# Substitutions in a nanobody against a Methanobrevibacter redox-active disulfide protein

The target, a redox-active disulfide protein from Methanobrevibacter: MVYKVEVFTSPTCPHCPGAVRLVEKAKEELGDALDVTIYNTAEAEAMEIARKYHIMYVPTIIIDGEIKFQGAPSYDELMAELK

The starting binder, a nanobody (VHH) of 126 residues: EVQLVESGGGLVQPGGSLRLSCAASGRTDSIEAMAWFRQAPGQEREFVAGISWSSGSTLYADSVRGRFTNSRDNSKNTLYLQMNSLRAEDTAVYYCAALALHPVPGEDRPILEFYWGQGTLVTVSS

Structure prediction before any mutation:
Amino acid sequence: MVYKVEVFTSPTCPHCPGAVRLVEKAKEELGDALDVTIYNTAEAEAMEIARKYHIMYVPTIIIDGEIKFQGAPSYDELMAELK
Amino acid sequence: EVQLVESGGGLVQPGGSLRLSCAASGRTDSIEAMAWFRQAPGQEREFVAGISWSSGSTLYADSVRGRFTNSRDNSKNTLYLQMNSLRAEDTAVYYCAALALHPVPGEDRPILEFYWGQGTLVTVSS
Repeated sequence: MVYKVEVFTSPTCPHCPGAVRLVEKAKEELGDALDVTIYNTAEAEAMEIARKYHIMYVPTIIIDGEIKFQGAPSYDELMAELK
Repeated sequence: EVQLVESGGGLVQPGGSLRLSCAASGRTDSIEAMAWFRQAPGQEREFVAGISWSSGSTLYADSVRGRFTNSRDNSKNTLYLQMNSLRAEDTAVYYCAALALHPVPGEDRPILEFYWGQGTLVTVSS
């Protein structure tokens, strides 16, 4: 089964680089089981995504269309949602 | 906070052109991106065109690609939408939107907020 993971970020967000690194590490470990997309508020497409999910914080991690984390989780917390 | 004021709507014939403006005021330094949305009667509000405030990168809905052009004037904090080759299906209230990022004292998660203008009506009719 493939998990769709979307990470919503901003250039000025201090914890966003850490959240991206965690998701990238998960992608390295799980390979084709993850479909990862990183959104950034500096990009025009981010507005539609933020509206669609009603995102209120960065970073936000969305798994299979549901917000799972608002803020950067630990790696263990992230992997628990991807088991 | 951020205030958005749209202008430039009106009645135009099919094949005509209009230029919409959206002037941003208030805490405009917090804006990350701006966009145009539109809503026809009985329809959901749909994305039309967006622009990154920092990079100037643009995105267009497929229905308007090649006919509409987003642009901005950084010195006036103003977003423009040039609409060419207008069709009856473009009839809608056009809304300007801004996505802004605000720090929260005592939290390490800044808040994202959408700001909306009141809309400007575009009618494309013979």

Numbering runs sequentially along each chain and follows no antibody scheme. One side of the site is the target's loop and helix from Thr41 to Arg51, which mix nonpolar residues with the acidic Glu43, Glu45 and Glu48. All three of the binder's CDR loops touch this stretch, as does its framework. CDR3 also reaches the target's His15 and the region around Met56, Tyr57, Val58 and Gln70.

All structures and outcomes here are computed predictions, and real binding may differ. Each trial makes one substitution in the parent sequence, meaning the best design so far.

## Trial 1: Arg109 to His

Does changing the binder's Arg109 to His hurt or help binding? Neither, by prediction.

In CDR3, Arg109 lies against the target's Tyr57 and hydrogen-bonds to the backbone of its Gln70. Histidine keeps the Tyr57 contact without the bond, which suggests that the bond adds little in this setting. The parent sequence stands.

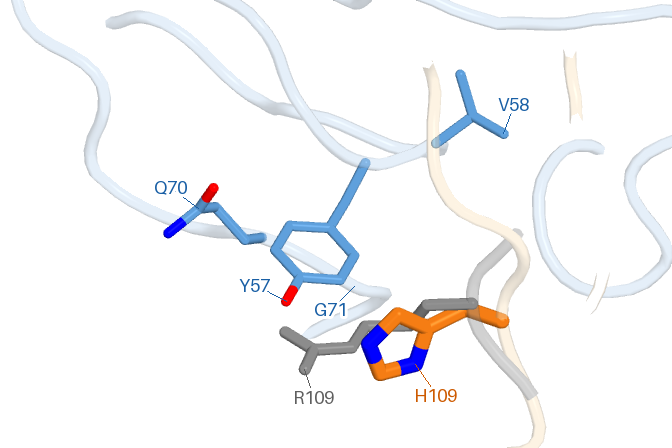
Arg109 (gray) to His (orange), with the target's Tyr57, Val58, Gln70 and Gly71 in blue. The close-ups each come from a single predicted structure, whose polar contacts are dashed; the text goes by what most predictions agree on, which may be fewer bonds.

## Trial 2: Gly50 to Pro

What effect does Gly50 to Pro have on the binder's affinity? There is no discernible effect on computed affinity.

Gly50 in CDR2 only grazes the target's Ala44, whereas the proline ring rests against it. This small nonpolar contact seems too modest to matter, and glycine stays.

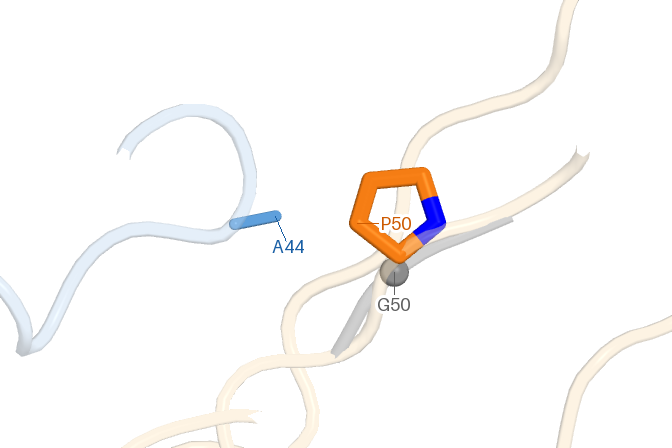
Gly50 to Pro, beside the target's Ala44.

## Trial 3: Arg109 to Gln

Does the Arg109 to Gln variant bind less well than the parent sequence? No, it is predicted to bind about as well.

Like histidine, glutamine stays against the target's Tyr57 and gives up the bond to Gln70. A positive charge appears unnecessary at this CDR3 position, but with nothing gained, arginine remains.

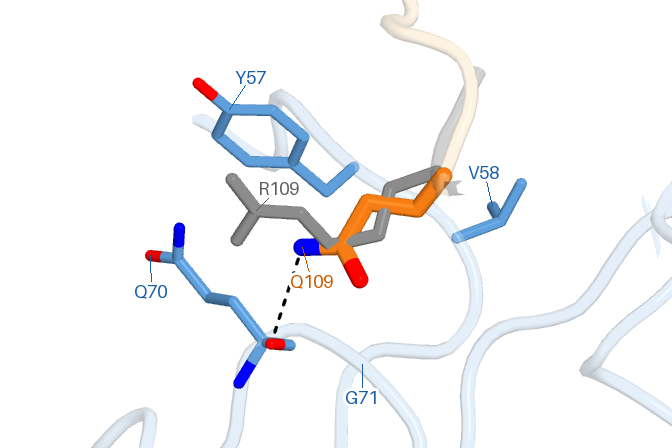
Arg109 to Gln, with the target's Tyr57, Val58, Gln70 and Gly71.

## Trial 4: Ser52 to Asp

Is changing the binder's Ser52 to Asp a help, a hindrance or neither? A predicted hindrance.

Ser52 in CDR2 touches the target's Ala42 and Glu43 and hydrogen-bonds to the Ala42 backbone. The variant cannot be placed reliably on the target, so its contacts are unknown. Repulsion between aspartate and Glu43 is a plausible cause, inferred from where serine sits. The substitution is dropped.

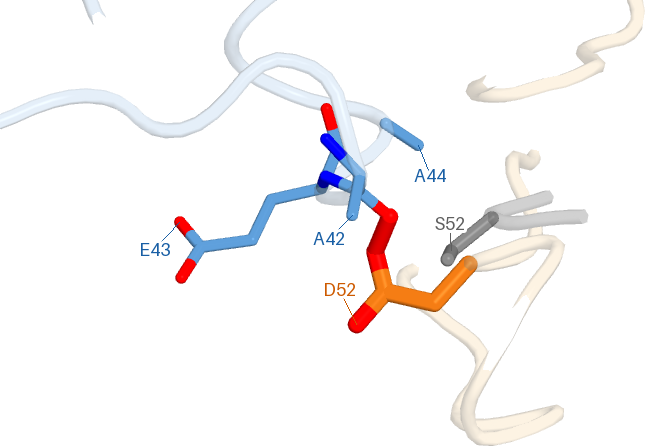
Ser52 to Asp, with the target's Ala42, Glu43 and Ala44.

## Trial 5: Leu101 to Ile

What would you expect from changing the binder's Leu101 to Ile? Expect roughly unchanged binding.

This CDR3 leucine skims the target's Ser10, Thr12 and Val58, while isoleucine skims Ser10, Thr12 and Thr41. Neither sits snugly, so moving the side chain's branch probably changes little. Leucine is retained.

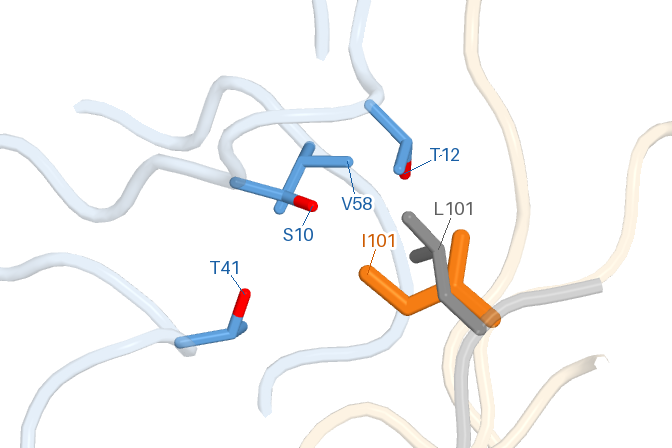
Leu101 to Ile, near the target's Ser10, Thr12, Thr41 and Val58.

## Trial 6: Phe114 to Trp

Does changing the binder's Phe114 to Trp hurt or help? Neither, as far as modelled binding goes.

Either ring at this CDR3 position meets the target's Met47, Ala50 and Arg51. With tryptophan, the binder's Leu112 stops packing against target Met56, and its Trp116 against target Arg51. The larger ring finds no new partner, and the parent sequence keeps phenylalanine.

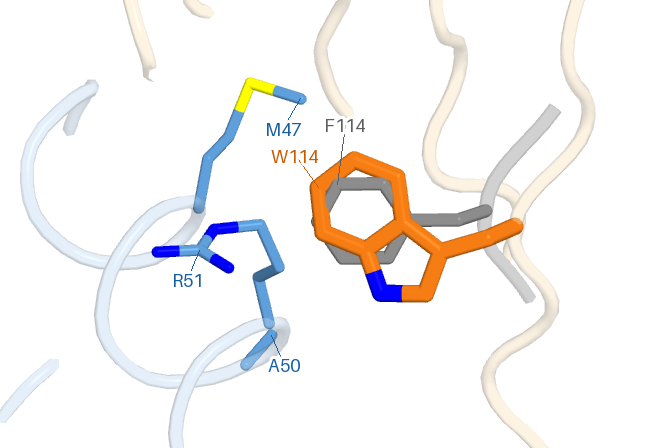
Phe114 to Trp, with the target's Met47, Ala50 and Arg51.

## Trial 7: Glu32 to Leu

How does Glu32 to Leu affect the binder's affinity? Predicted affinity increases greatly.

Glu32 in CDR1 touches and hydrogen-bonds to the target's Thr41. Leucine forfeits the bond but lies against both Thr41 and Ala42. Burying a carboxylate is costly, especially near an acidic surface, so a nonpolar side chain probably suits this spot better.

Other contacts shift too. The binder's Phe37 gains contact with target Glu48, and its Ser52 bonds to target Glu43 and the Ala44 backbone, while some packing is lost, including binder Ala33 against target Met47. Leu32 enters the parent sequence.

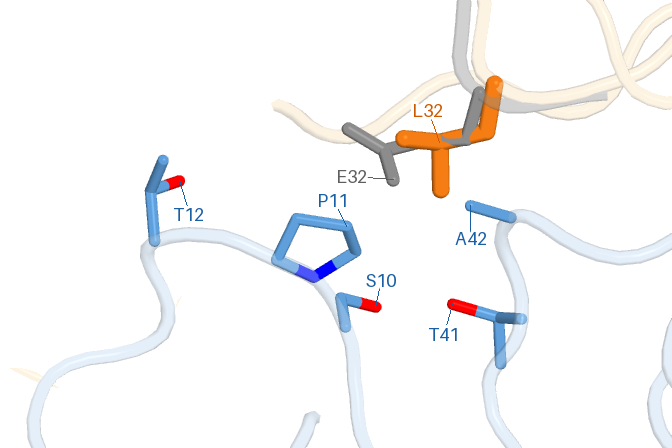
Glu32 to Leu, with the target's Ser10, Pro11, Thr12, Thr41 and Ala42.

## Trial 8: Arg109 to Gly

Does the Arg109 to Gly variant bind less well than the new parent sequence? No, its computed binding is much the same.

Glycine loses the target's Tyr57 and Gln70 and merely brushes Val58. The binder's Pro110 also loses a backbone bond to Val58, while its Ala33 and Leu112 gain packing against target Met47 and Met56, respectively. These changes may offset one another. Arginine stays.

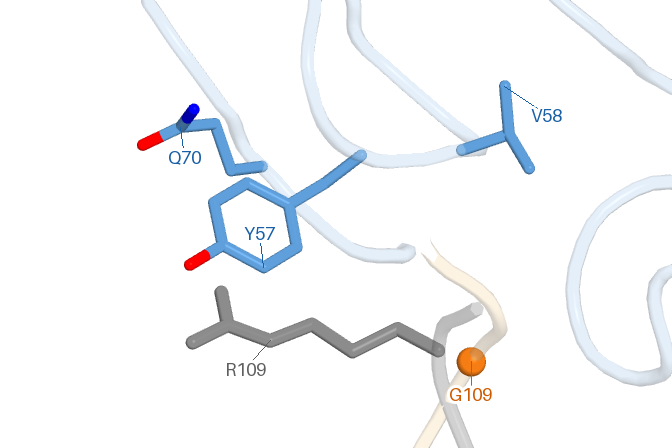
Arg109 to Gly, with the target's Tyr57, Val58 and Gln70.

## Trial 9: Pro110 to Tyr

What is the verdict on changing the binder's Pro110 to Tyr: a help, a hindrance or neither? A help to predicted binding.

Pro110 in CDR3 rests on the target's Cys13, Pro14 and Val58. Tyrosine covers Cys13, Pro14 and His15 and preserves the backbone bond to Val58. Nearby, the binder's Leu101 gains contact with target Thr12, its Arg109 with Gly71, and its Glu107 backbone with His15, although its Ser52 and Asp108 lose hydrogen bonds.

The benefit could come from the aromatic ring or from freeing the loop of proline's rigidity. Tyr110 is carried forward.

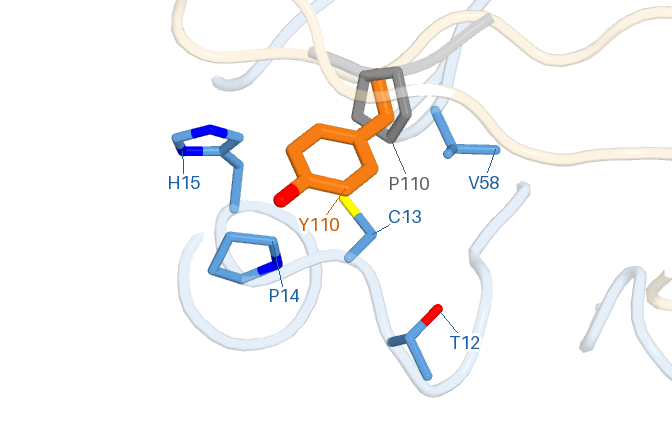
Pro110 to Tyr, with the target's Thr12, Cys13, Pro14, His15 and Val58.

## Trial 10: Asp108 to Pro

What should happen if the binder's Asp108 becomes Pro? Expect binding to stay about the same.

In this parent sequence, the CDR3 aspartate makes only glancing contact with the target's His15, Pro59, Gly71 and Ala72. With proline, the backbone bonds to that of Ala72. The side chain seems to contribute little, and the substitution is not kept.

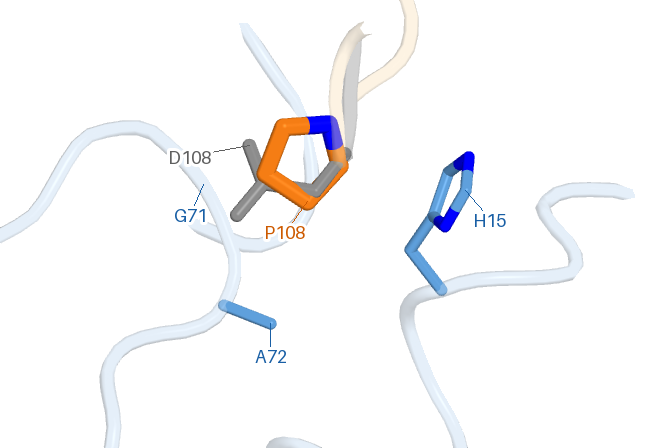
Asp108 to Pro, near the target's His15, Gly71 and Ala72.

## Trial 11: Ser57 to Arg

Is binding hurt or helped when the binder's Ser57 becomes Arg? Neither, according to the prediction.

Ser57 in CDR2 hardly reaches the target's Glu43, whereas arginine forms salt bridges with Glu43 and Glu45. Such pairs often only repay the cost of shedding water and immobilizing a long side chain, which may be the case here. Serine remains.

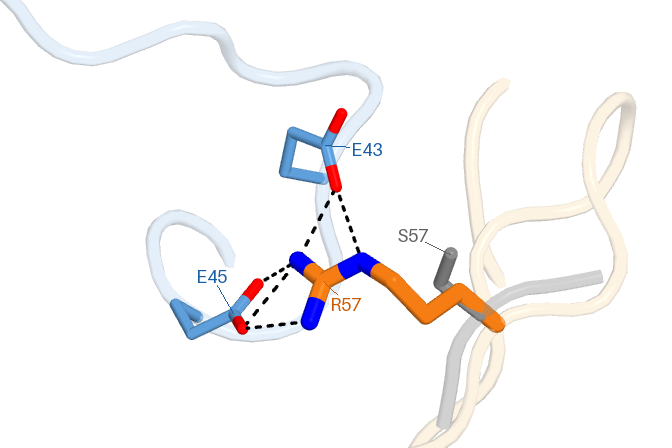
Ser57 to Arg, with the target's Glu43 and Glu45.

## Trial 12: Tyr110 to Asp

What does Tyr110 to Asp do to the binder's affinity? Modelled affinity shows no clear change.

Aspartate keeps the backbone bond to the target's Val58 but loses the packing against Cys13, Pro14 and His15. The binder's Leu101 also slips from target Thr12. Because the ring proves dispensable, the gain in trial 9 may owe more to removing proline than to adding tyrosine. The parent sequence keeps Tyr110.

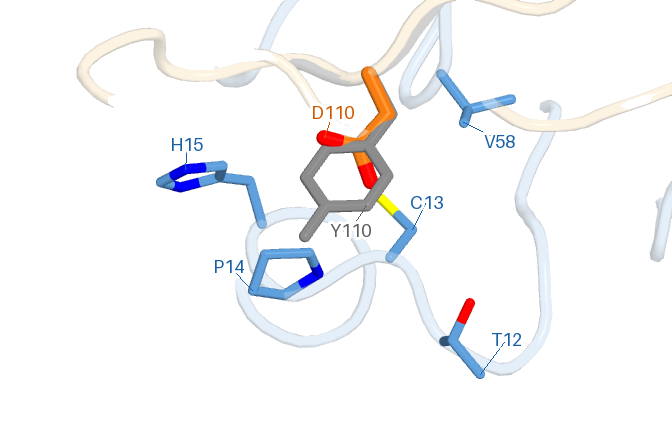
Tyr110 to Asp, with the target's Thr12, Cys13, Pro14, His15 and Val58.

## Trial 13: Arg109 to Gly, beside Tyr110

Does the Arg109 to Gly variant bind less well than the present parent sequence? Yes, it is predicted to bind less well.

Arginine here touches the target's Tyr57 and Gly71 and bonds to the Gln70 backbone. Glycine offers only a backbone bond to Tyr57. The binder's Glu107 and Tyr110 also lose their contacts with target His15, though its Asp108 gains one.

This parent sequence differs from that of trial 8 only at position 110. Perhaps the loop tolerates flexible glycine beside rigid proline but becomes too loose without it. Arginine is retained.

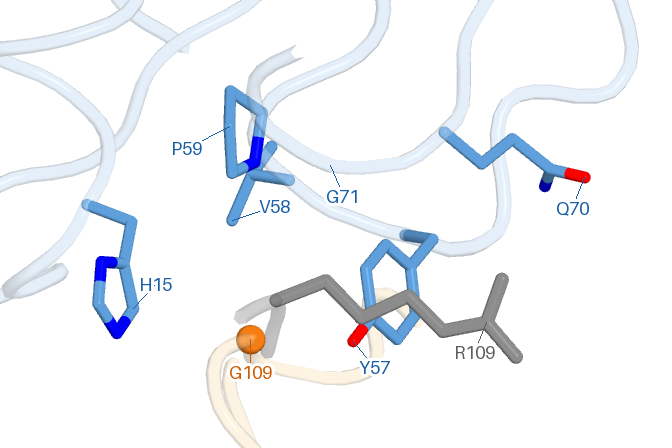
Arg109 to Gly, with the target's His15, Tyr57, Val58, Pro59, Gln70 and Gly71.

## Trial 14: Glu107 to Gln

Would you call changing the binder's Glu107 to Gln a help or a hindrance? Neither, really, for computed binding.

Both residues bond to the target's His15 through the CDR3 backbone, which probably explains why the side chain's charge matters little. The parent sequence is unchanged.

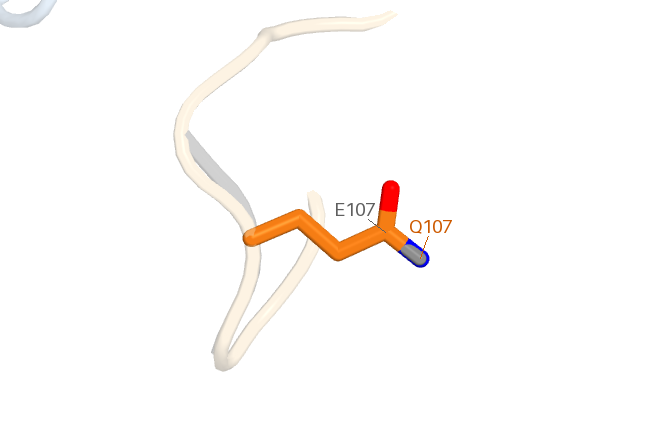
Glu107 to Gln, with no target residue close enough to be drawn.

## Trial 15: Leu112 to Arg

What would you expect if the binder's Leu112 became Arg? Expect much weaker binding.

Leu112 in CDR3 nestles among the target's Thr41, Ile55 and Tyr57, its backbone bonded to that of Met56. Arginine keeps that bond and adds one to the Ile55 backbone, but lies against Met56 and Val58 instead. The binder's Leu32 and Leu99 lose target Thr41, and its Ala35 loses Met47.

A long, charged side chain likely fits this largely nonpolar spot poorly and unsettles its neighbors. New bonds from the binder's Ser55 and Ser57 to target Glu43 do not compensate, and leucine stays.

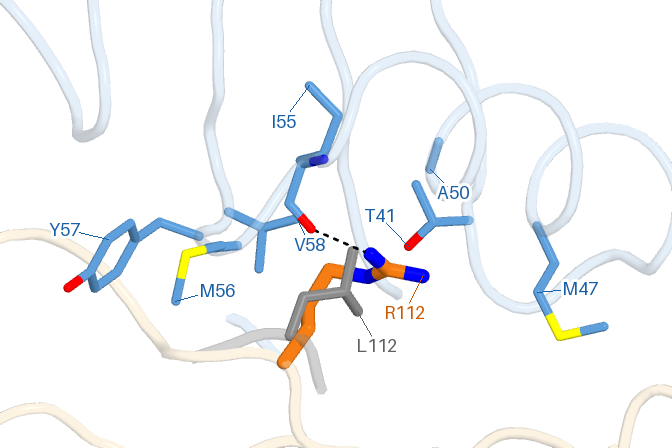
Leu112 to Arg, with target residues including Thr41, Ile55, Met56, Tyr57 and Val58.

## Trial 16: Ser52 to Asn

Does changing the binder's Ser52 to Asn hurt or help? It helps predicted binding.

The CDR2 serine bonds to the target's Ala42 backbone and leans on Glu43. Asparagine reverses the arrangement, leaning on Ala42 and bonding to Glu43. The binder's Ala33 gains contact with target Ala42 and its Leu101 with Cys13, while its Leu32 loses Thr41.

Unlike the similarly shaped aspartate, asparagine is neutral and can donate a hydrogen bond to glutamate. That may explain their opposite outcomes, although their parent sequences differ. Asn52 is kept.

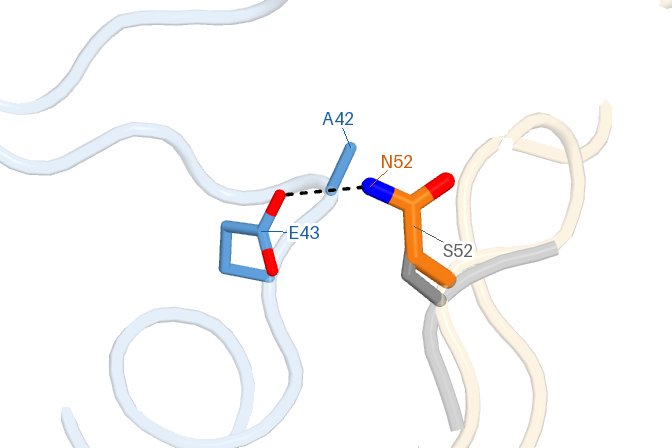
Ser52 to Asn, with the target's Ala42 and Glu43.

## The resulting design and what the target favors

The best design combines Glu32 to Leu, Pro110 to Tyr and Ser52 to Asn: EVQLVESGGGLVQPGGSLRLSCAASGRTDSILAMAWFRQAPGQEREFVAGINWSSGSTLYADSVRGRFTNSRDNSKNTLYLQMNSLRAEDTAVYYCAALALHPVPGEDRYILEFYWGQGTLVTVSS

It is predicted to bind far better than the starting binder, and its interface is modelled with confidence.

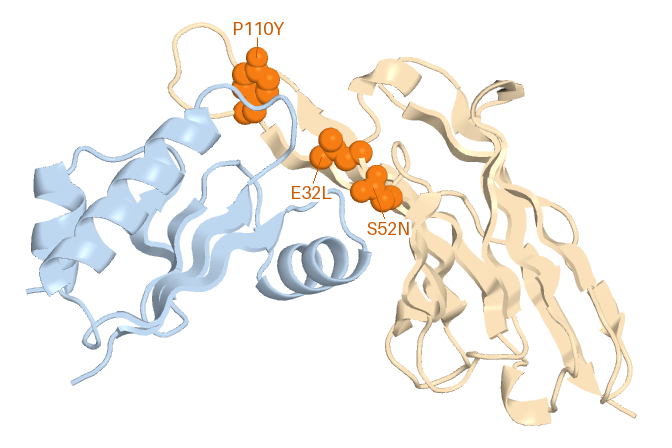
The final complex, with the target pale blue, the binder pale orange and the side chains of Leu32, Asn52 and Tyr110 as orange spheres.

Around the target's Thr41 to Glu43, the predictions favor nonpolar leucine at binder position 32 and a neutral hydrogen-bond donor, asparagine, at 52. In CDR3 they favor leucine at 112, against the target's Thr41, Ile55 and Tyr57. The backbones of binder residues 110 and 112 bond to target Val58 and Met56. At 110, tyrosine beats proline, though aspartate does about as well as tyrosine. The binder's aromatic Phe37, Phe47, Phe114 and Trp116 cover the target's helix, but only Phe114 is varied here, and enlarging it brings no gain.

The predictions disfavor acidic side chains at binder positions 32 and 52, arginine at 112, and glycine at 109 once tyrosine replaces the neighboring proline.